# Side-chain replacements in a minibinder against a Bradyrhizobium NTF2 family protein

The binder covered a surface formed by a helix end, neighbouring loops and several strands of its target, a nuclear transport factor 2 (NTF2) family protein from Bradyrhizobium. All structures and binding outcomes here were computed, not measured.

Target sequence: MTDVLEIIRAYGAAWLEADEAERRRLLQISWSEDGAYEDPTASVVGREALIRHIADFQMRLPRTTIVLASGVDHHHGKFHFLWKMVGPDGQVSAEGRDFGEFDRDGRICRIAGFFGSPPPLPGALVF

Starting binder, 64 residues in three helices: MTEREKKILELAKLALEIHRSYKSGNEDEDYEKAWTIVSKGMKGLNSQDFGEFFDLLEELIEKQ

Structure prediction before any mutation:
């Protein structure tokens, strides 16, 4: 199977790709057919739904790019990385973190994405 | 409506103008200034706030 970095690279490239056919090709490499993607803006299942979601996001917040802000940490088929969203002015417009899972073929079958820093610890929350 | 919710709504309204300008091909200096403001505002949003922002943007786009 393609290694972890090649899969994440293809996945990230799909988010930057305006051409639908090429976006599909990149997700065929990196994403399971039935993979689930969730972040605060969407909950979608399947490669075709993700292709459409990316296009919709690009239309709402145009000319943004997404770059890795960390290496890809992984173990037992789970992965985690930090990312930054950069607007057309070159400024960071969002920061976040993705947790995900690979399927048996090495493709991403799940991402749960989070934006910003974790909320501050409430004073009463004790383990 | 809380002050935070008002700020998110105002940010979504500005993002709507970015969307309109992009769709119409009028990516001028005002578009770039709006993007600078929206970028700074979005950077401060956690997951729940970004979700609310994006939902409001979607809603505003659907109404136009």
């Amino acid at each position: 199977m393609t290694d972890v970095l090649e899969i994440i690279r293809a996945y990230g490239a799909a988010w930057l790709e305006a051409d639908e056919a090429e976006r599909r090709r990149l997700l065929q490499i990196s994403w399971s057919e039935d993979g689930a993607y969730e972040d605060p803006t969407a909950s979608v299942v399947g490669r075709e739904a993700l292709i459409r979601h990316i296009a919709d996001f690009q239309m709402r917040l145009p000319r943004t790019t997404i770059v890795l802000a960390s290496g890809v940490d992984h173990h037992h088929g789970k992965f985690h990385f930090l990312w930054k969203m950069v607007g057309p002015d070159g400024q960071v417009s969002a920061e976040g973190r993705d947790f995900g899972e690979f399927d048996r073929d090495g493709r991403i079958c799940r991402i749960a994405g989070f934006f910003g820093s974790p909320p501050p610890l409430p004073g009463a929350l004790v383990f | 409506m809380t002050e935070r919710e008002k700020k998110i709504l105002e940010l979504a309204k500005l993002a709507l103008e970015i969307h309109r300008s992009y769709k119409s091909g009028n990516e001028d200096e005002d578009y770039e200034k709006a993007w600078t403001i929206v970028s700074k505002g979005m950077k401060g949003l956690n997951s729940q706030d970004f979700g609310e922002f994006f939902d409001l943007l979607e809603e505003l786009i659907e109404k136009q």

Each variant was built on, and compared with, the working design, the best up to that point. Replacements always refer to the binder.

## Y31F

Binder Y31, in helix 2, grazed target P62 and R63. The predicted effect of Y31F was positive, and this variant became the working design. The phenylalanine rested against target R63, and binder W35 gained a hydrogen bond to the target P62 backbone. Removing the hydroxyl may have let the ring settle closer.

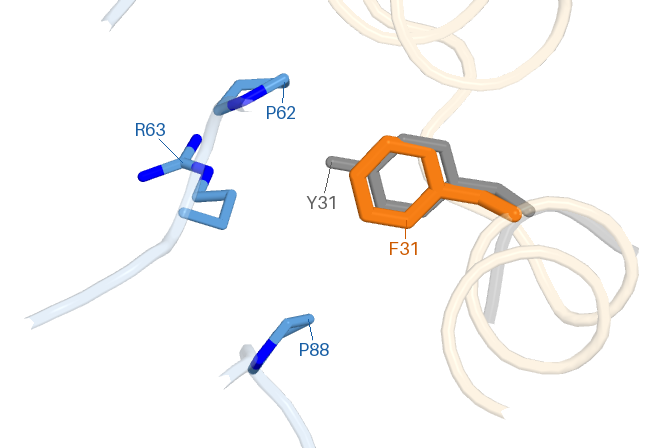
Y31F beside target P62, R63 and P88, with the old side chain gray, the new one orange and target residues blue. Throughout, dashed lines are the polar contacts of just the one model drawn; the text goes by what most predictions agree on, which may be fewer bonds.

## A15E, Y22M, F50L and E58D

In helix 1, A15 brushed target R60 and Y22 lay against target M59, P62 and R63. In helix 3, F50 contacted target T41 and F115, and E58 paired with target R60. The variant ranked far lower. Target M59 lost contact with binder M22, and target T41 with binder L50, so reduced nonpolar coverage plausibly contributed.

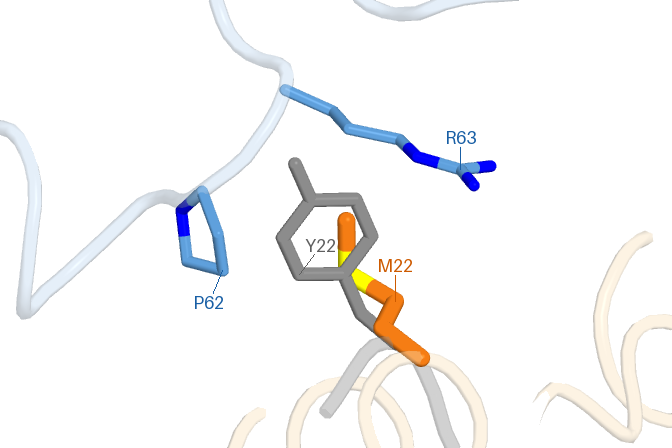
Y22M near target P62 and R63, with the old binder laid onto the new pose.

## E27D, T36S and F50W

Loop residue E27 formed a salt bridge with target R63, T36 in helix 2 hydrogen-bonded to target D89, and F50 met target T41 and F115. This combination came out behind in the prediction. The salt bridge survived, but the hydrogen bond did not. The tryptophan traded target T41 for P40, L61, M85 and A94, so broader contact did not ensure improvement.

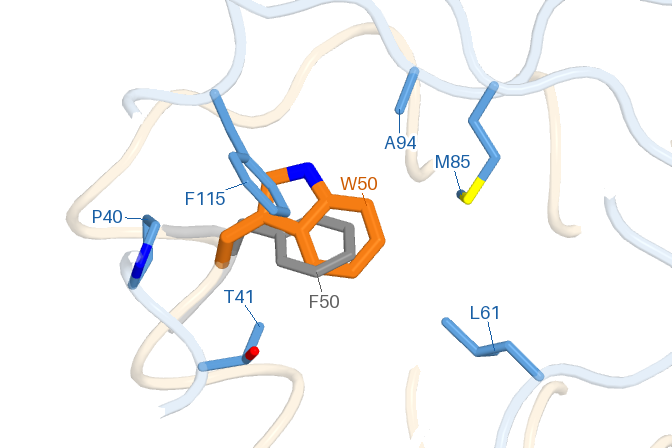
F50W among target P40, T41, L61, M85, A94 and F115.

## I18V, K23M, T36Q and F54L

In helix 1, I18 touched target P62 and K23 touched target M59. Binder T36 bonded to target D89, while F54, in helix 3, spanned target T41, F57, R60 and L61. The variant was far inferior by the score. The pose shifted, and the leucine kept T41 and reached F115 but lost its other target partners, suggesting it was too small.

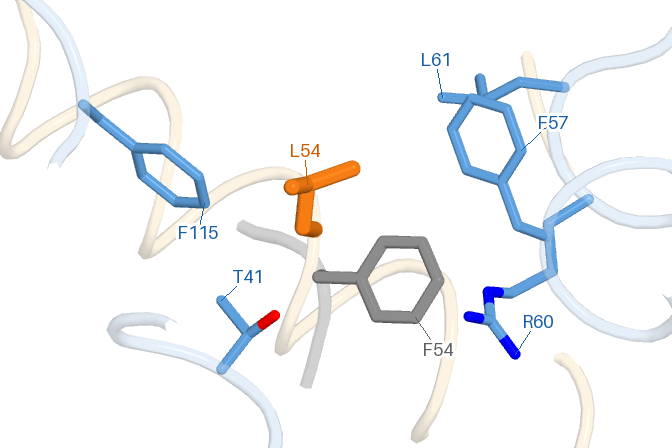
F54L with target T41, F57, R60, L61 and F115.

## K43A, L45M, F54W and L57F

K43, in helix 2, touched target V92 and shared a backbone hydrogen bond with target S93; loop residue L45 skimmed target F115 and G116. Binder F54 lay against target T41, F57, R60 and L61, and binder L57 against target R60. Together the replacements were predicted to boost binding and were carried forward. Alanine preserved the backbone bond, tryptophan kept the same partners, and binder F57 added target L61. Larger rings may have filled this patch better, although no replacement was isolated.

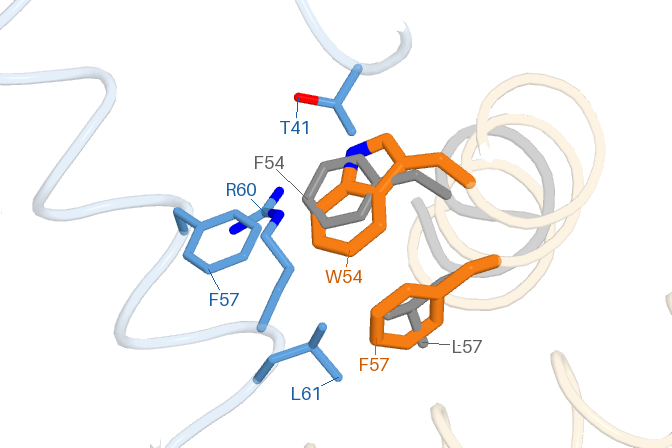
F54W and L57F against target T41, F57, R60 and L61.

## K23T, E27D, W35F and M45W

Binder K23, E27 and M45 met target M59, R63 and F115, respectively, the last only lightly. W35, in helix 2, contacted target L61, T64 and P88 and bonded to the P62 backbone. The predicted effect was strongly negative. The pose moved, binder T23 and D27 lacked steady contacts, and binder F35 only grazed the target. Phenylalanine lacks the indole NH, which probably explained the lost hydrogen bond.

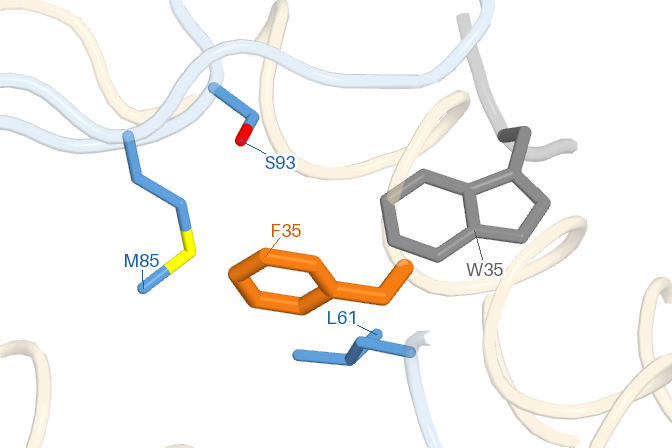
W35F near target L61, M85 and S93, with the old binder laid onto the new pose.

## I18V, Y22F, S39P and F57M

Binder I18 and Y22 flanked target P62, S39 in helix 2 hydrogen-bonded to target S93, and binder F57 covered target R60 and L61. The variant fell far behind in the prediction. Both helix 1 replacements retained their partners, but the methionine lost target L61. Proline removed the serine's hydrogen bond and may have distorted the helix.

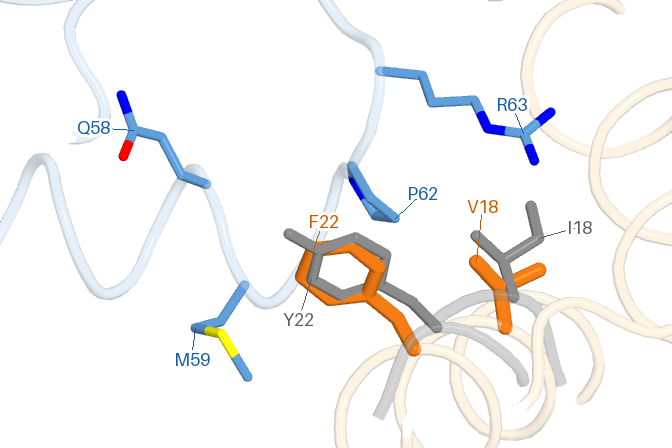
Y22F and I18V near target Q58, M59, P62 and R63.

## F50W

Binder F50 sat against target T41 and F115. On its own, F50W was predicted to diminish binding sharply. The tryptophan exchanged target T41 for A94, while helix 1 lost contacts with target M59 and P62. The larger ring apparently disturbed the fit well beyond its own site.

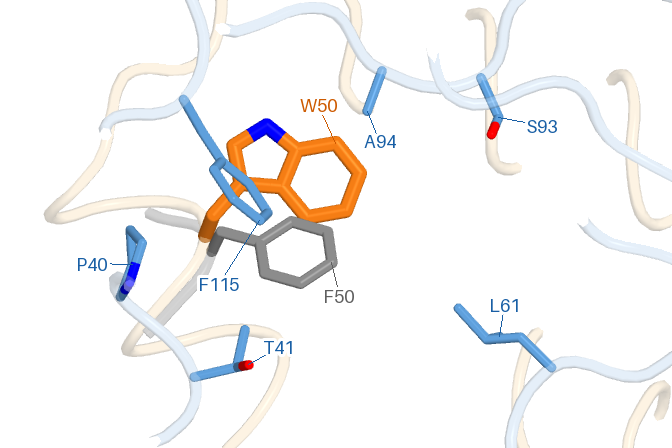
F50W amid target P40, T41, L61, S93, A94 and F115.

## M45H, F50Y and I61L

Binder M45 lightly touched target F115 and G116, F50 contacted target T41 and F115, and I61 in helix 3 grazed target R60. This set ranked much lower. The histidine gained a backbone bond with target S117, but the pose shifted and the tyrosine lost target T41. Like leucine and tryptophan, tyrosine may have fitted less well than phenylalanine.

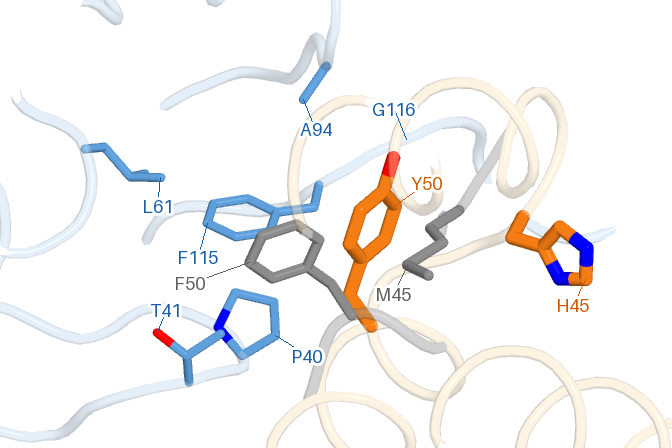
F50Y and M45H near target P40, T41, L61, A94, F115 and G116.

## S39N

Binder S39 touched and hydrogen-bonded to target S93. The single replacement was markedly inferior by the score. Asparagine kept the contact without the bond, and helix 1 lost contacts with target M59 and P62. The bulkier side chain possibly pushed the binder out of position.

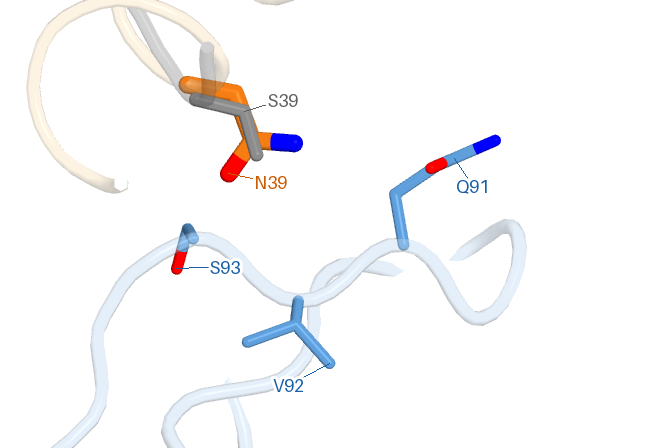
S39N beside target Q91, V92 and S93.

## E27D, M42Y, F57E and E58W

M42, in helix 2, lay against target L61 and S93, and binder F57 against target R60 and L61. Binder E27 and E58 paired with target R63 and R60, respectively. The prediction put this variant far behind. The tyrosine kept its partners, but both original salt bridges vanished. A new bridge from binder E57 to target R60 apparently could not offset the losses.

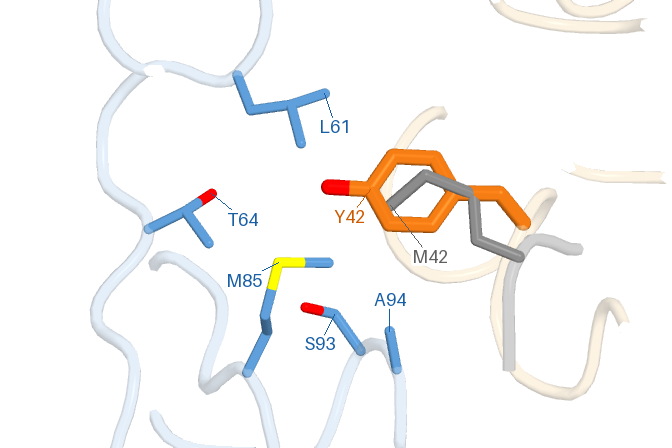
M42Y among target L61, T64, M85, S93 and A94.

## I18V, E27D, M42L and F57M

Binder I18 touched target P62 and E27 paired with target R63, while binder M42 and F57 both reached target L61. A large drop in binding was predicted. The salt bridge held, but the valine only skimmed target P62, and the leucine and binder S39 both lost target S93. Several small packing losses may have accumulated.

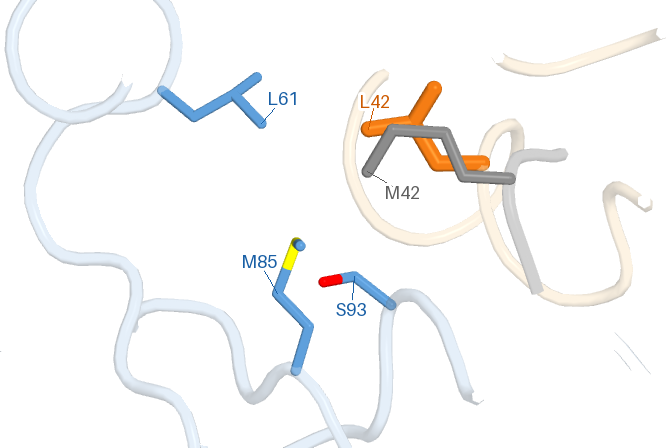
M42L near target L61, M85 and S93.

## H19Y, S39G and F57L

H19, in helix 1, hydrogen-bonded to the target M59 backbone, binder S39 bonded to target S93, and binder F57 covered target R60 and L61. The variant came out ahead in the prediction and became the working design. The tyrosine lay against target M59 and R60, and the restored leucine kept only R60. Glycine lost the serine's bond, but binder W35 and A43 now reached target S93. Given the asparagine result, small size at position 39 may have mattered more than hydrogen bonding.

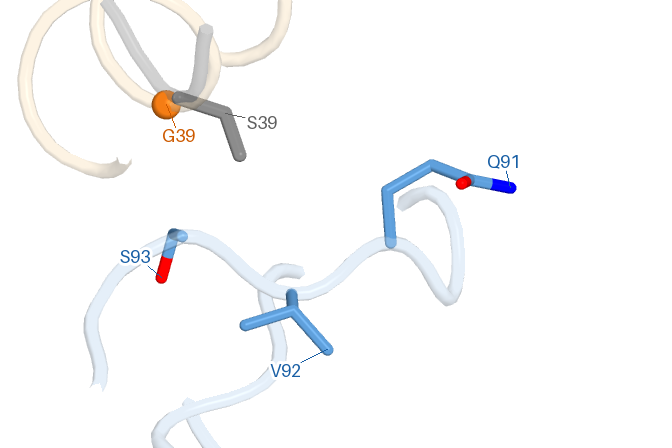
S39G beside target Q91, V92 and S93.

## M42R, S47M, G51A and W54F

Binder M42 contacted target L61 and S93. In helix 3, S47 hydrogen-bonded to the target F115 backbone, G51 brushed target P40, and W54 spanned target T41, F57, R60 and L61. The variant ranked far lower. It could not be placed reliably on the target, so contacts offered no explanation. Burying arginine beside target L61 was one possible cost.

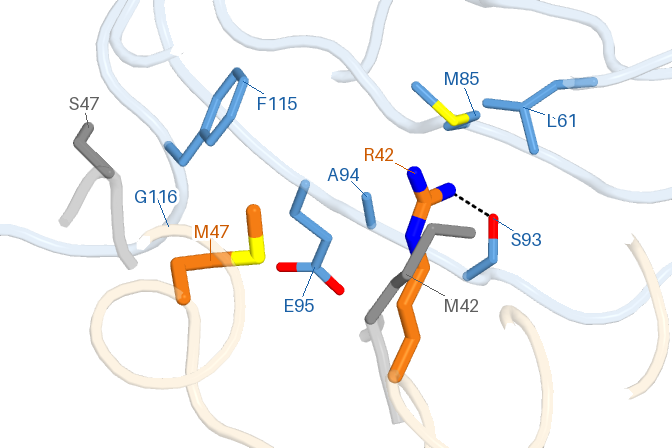
M42R and S47M with target L61, M85, S93, A94, E95, F115 and G116.

## Y22L, K23F and T36K

Binder Y22 covered target M59 and P62, K23 touched target M59, and T36 bonded to target D89. The predicted effect was negative and large. The leucine lost target P62, and the phenylalanine only grazed target M59. Despite its opposite charge, the lysine scarcely met target D89. Weaker coverage by helix 1 may have contributed.

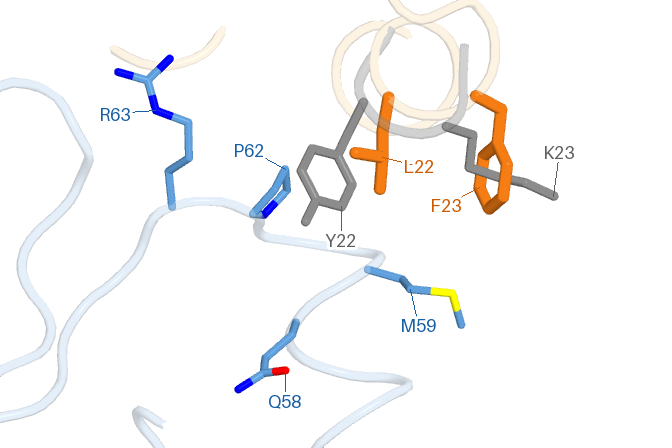
Y22L and K23F near target Q58, M59, P62 and R63.

## Y19I, E27R, W54F and E58M

Binder Y19 lay against target M59 and R60, and W54 against target T41, F57, R60 and L61. Binder E27 and E58 paired with target R63 and R60. By the score, the variant was greatly inferior. Both salt bridges disappeared, and binder R27 sat near target R63, probably repelling it. The isoleucine lost target M59, and the phenylalanine lost target F57 and L61.

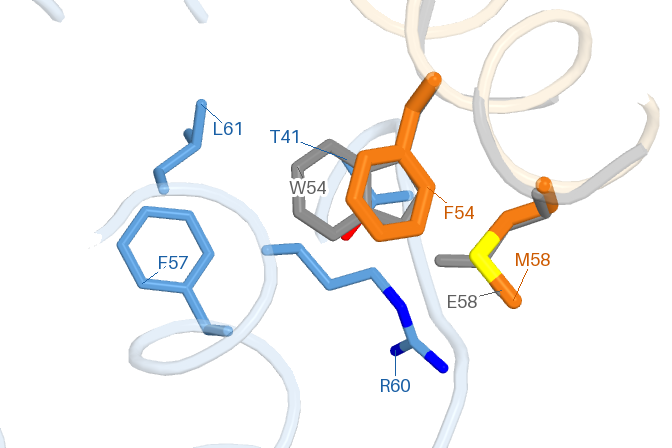
W54F and E58M against target T41, F57, R60 and L61.

## The best design

The best design carried H19Y, Y31F, S39G, K43A, L45M and F54W. It ranked far higher than the start, with a confidently predicted interface.

Final sequence: MTEREKKILELAKLALEIYRSYKSGNEDEDFEKAWTIVGKGMAGMNSQDFGEFWDLLEELIEKQ

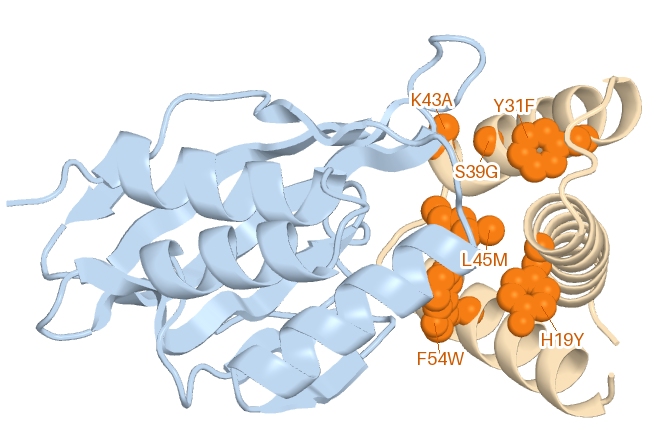
The final complex, with the target pale blue, the binder pale orange and side chains differing from the start as orange spheres.

## What the target wants from a binder

The predictions favored aromatic and nonpolar coverage of the target stretch from F57 to T64, supplied by binder I18, Y19, Y22, F31, W35, M42, W54 and L57. Binder W35 also bonded to the target backbone, and F50 suited the site at target T41 and F115. Around this core, the favored design placed binder E27 and E58 opposite target R63 and R60, and T36 opposite target D89. Binder A43 and S47 bonded to the backbone of target S93 and F115.

The clearest changes to avoid, each tested alone, were tryptophan at binder position 50 and asparagine at 39, where glycine or serine was accommodated. Less certainly, since they came in combinations, the predictions disfavored smaller side chains at binder positions 18, 22, 35 and 54, replacement of M42, and loss of the glutamates facing the target's arginines.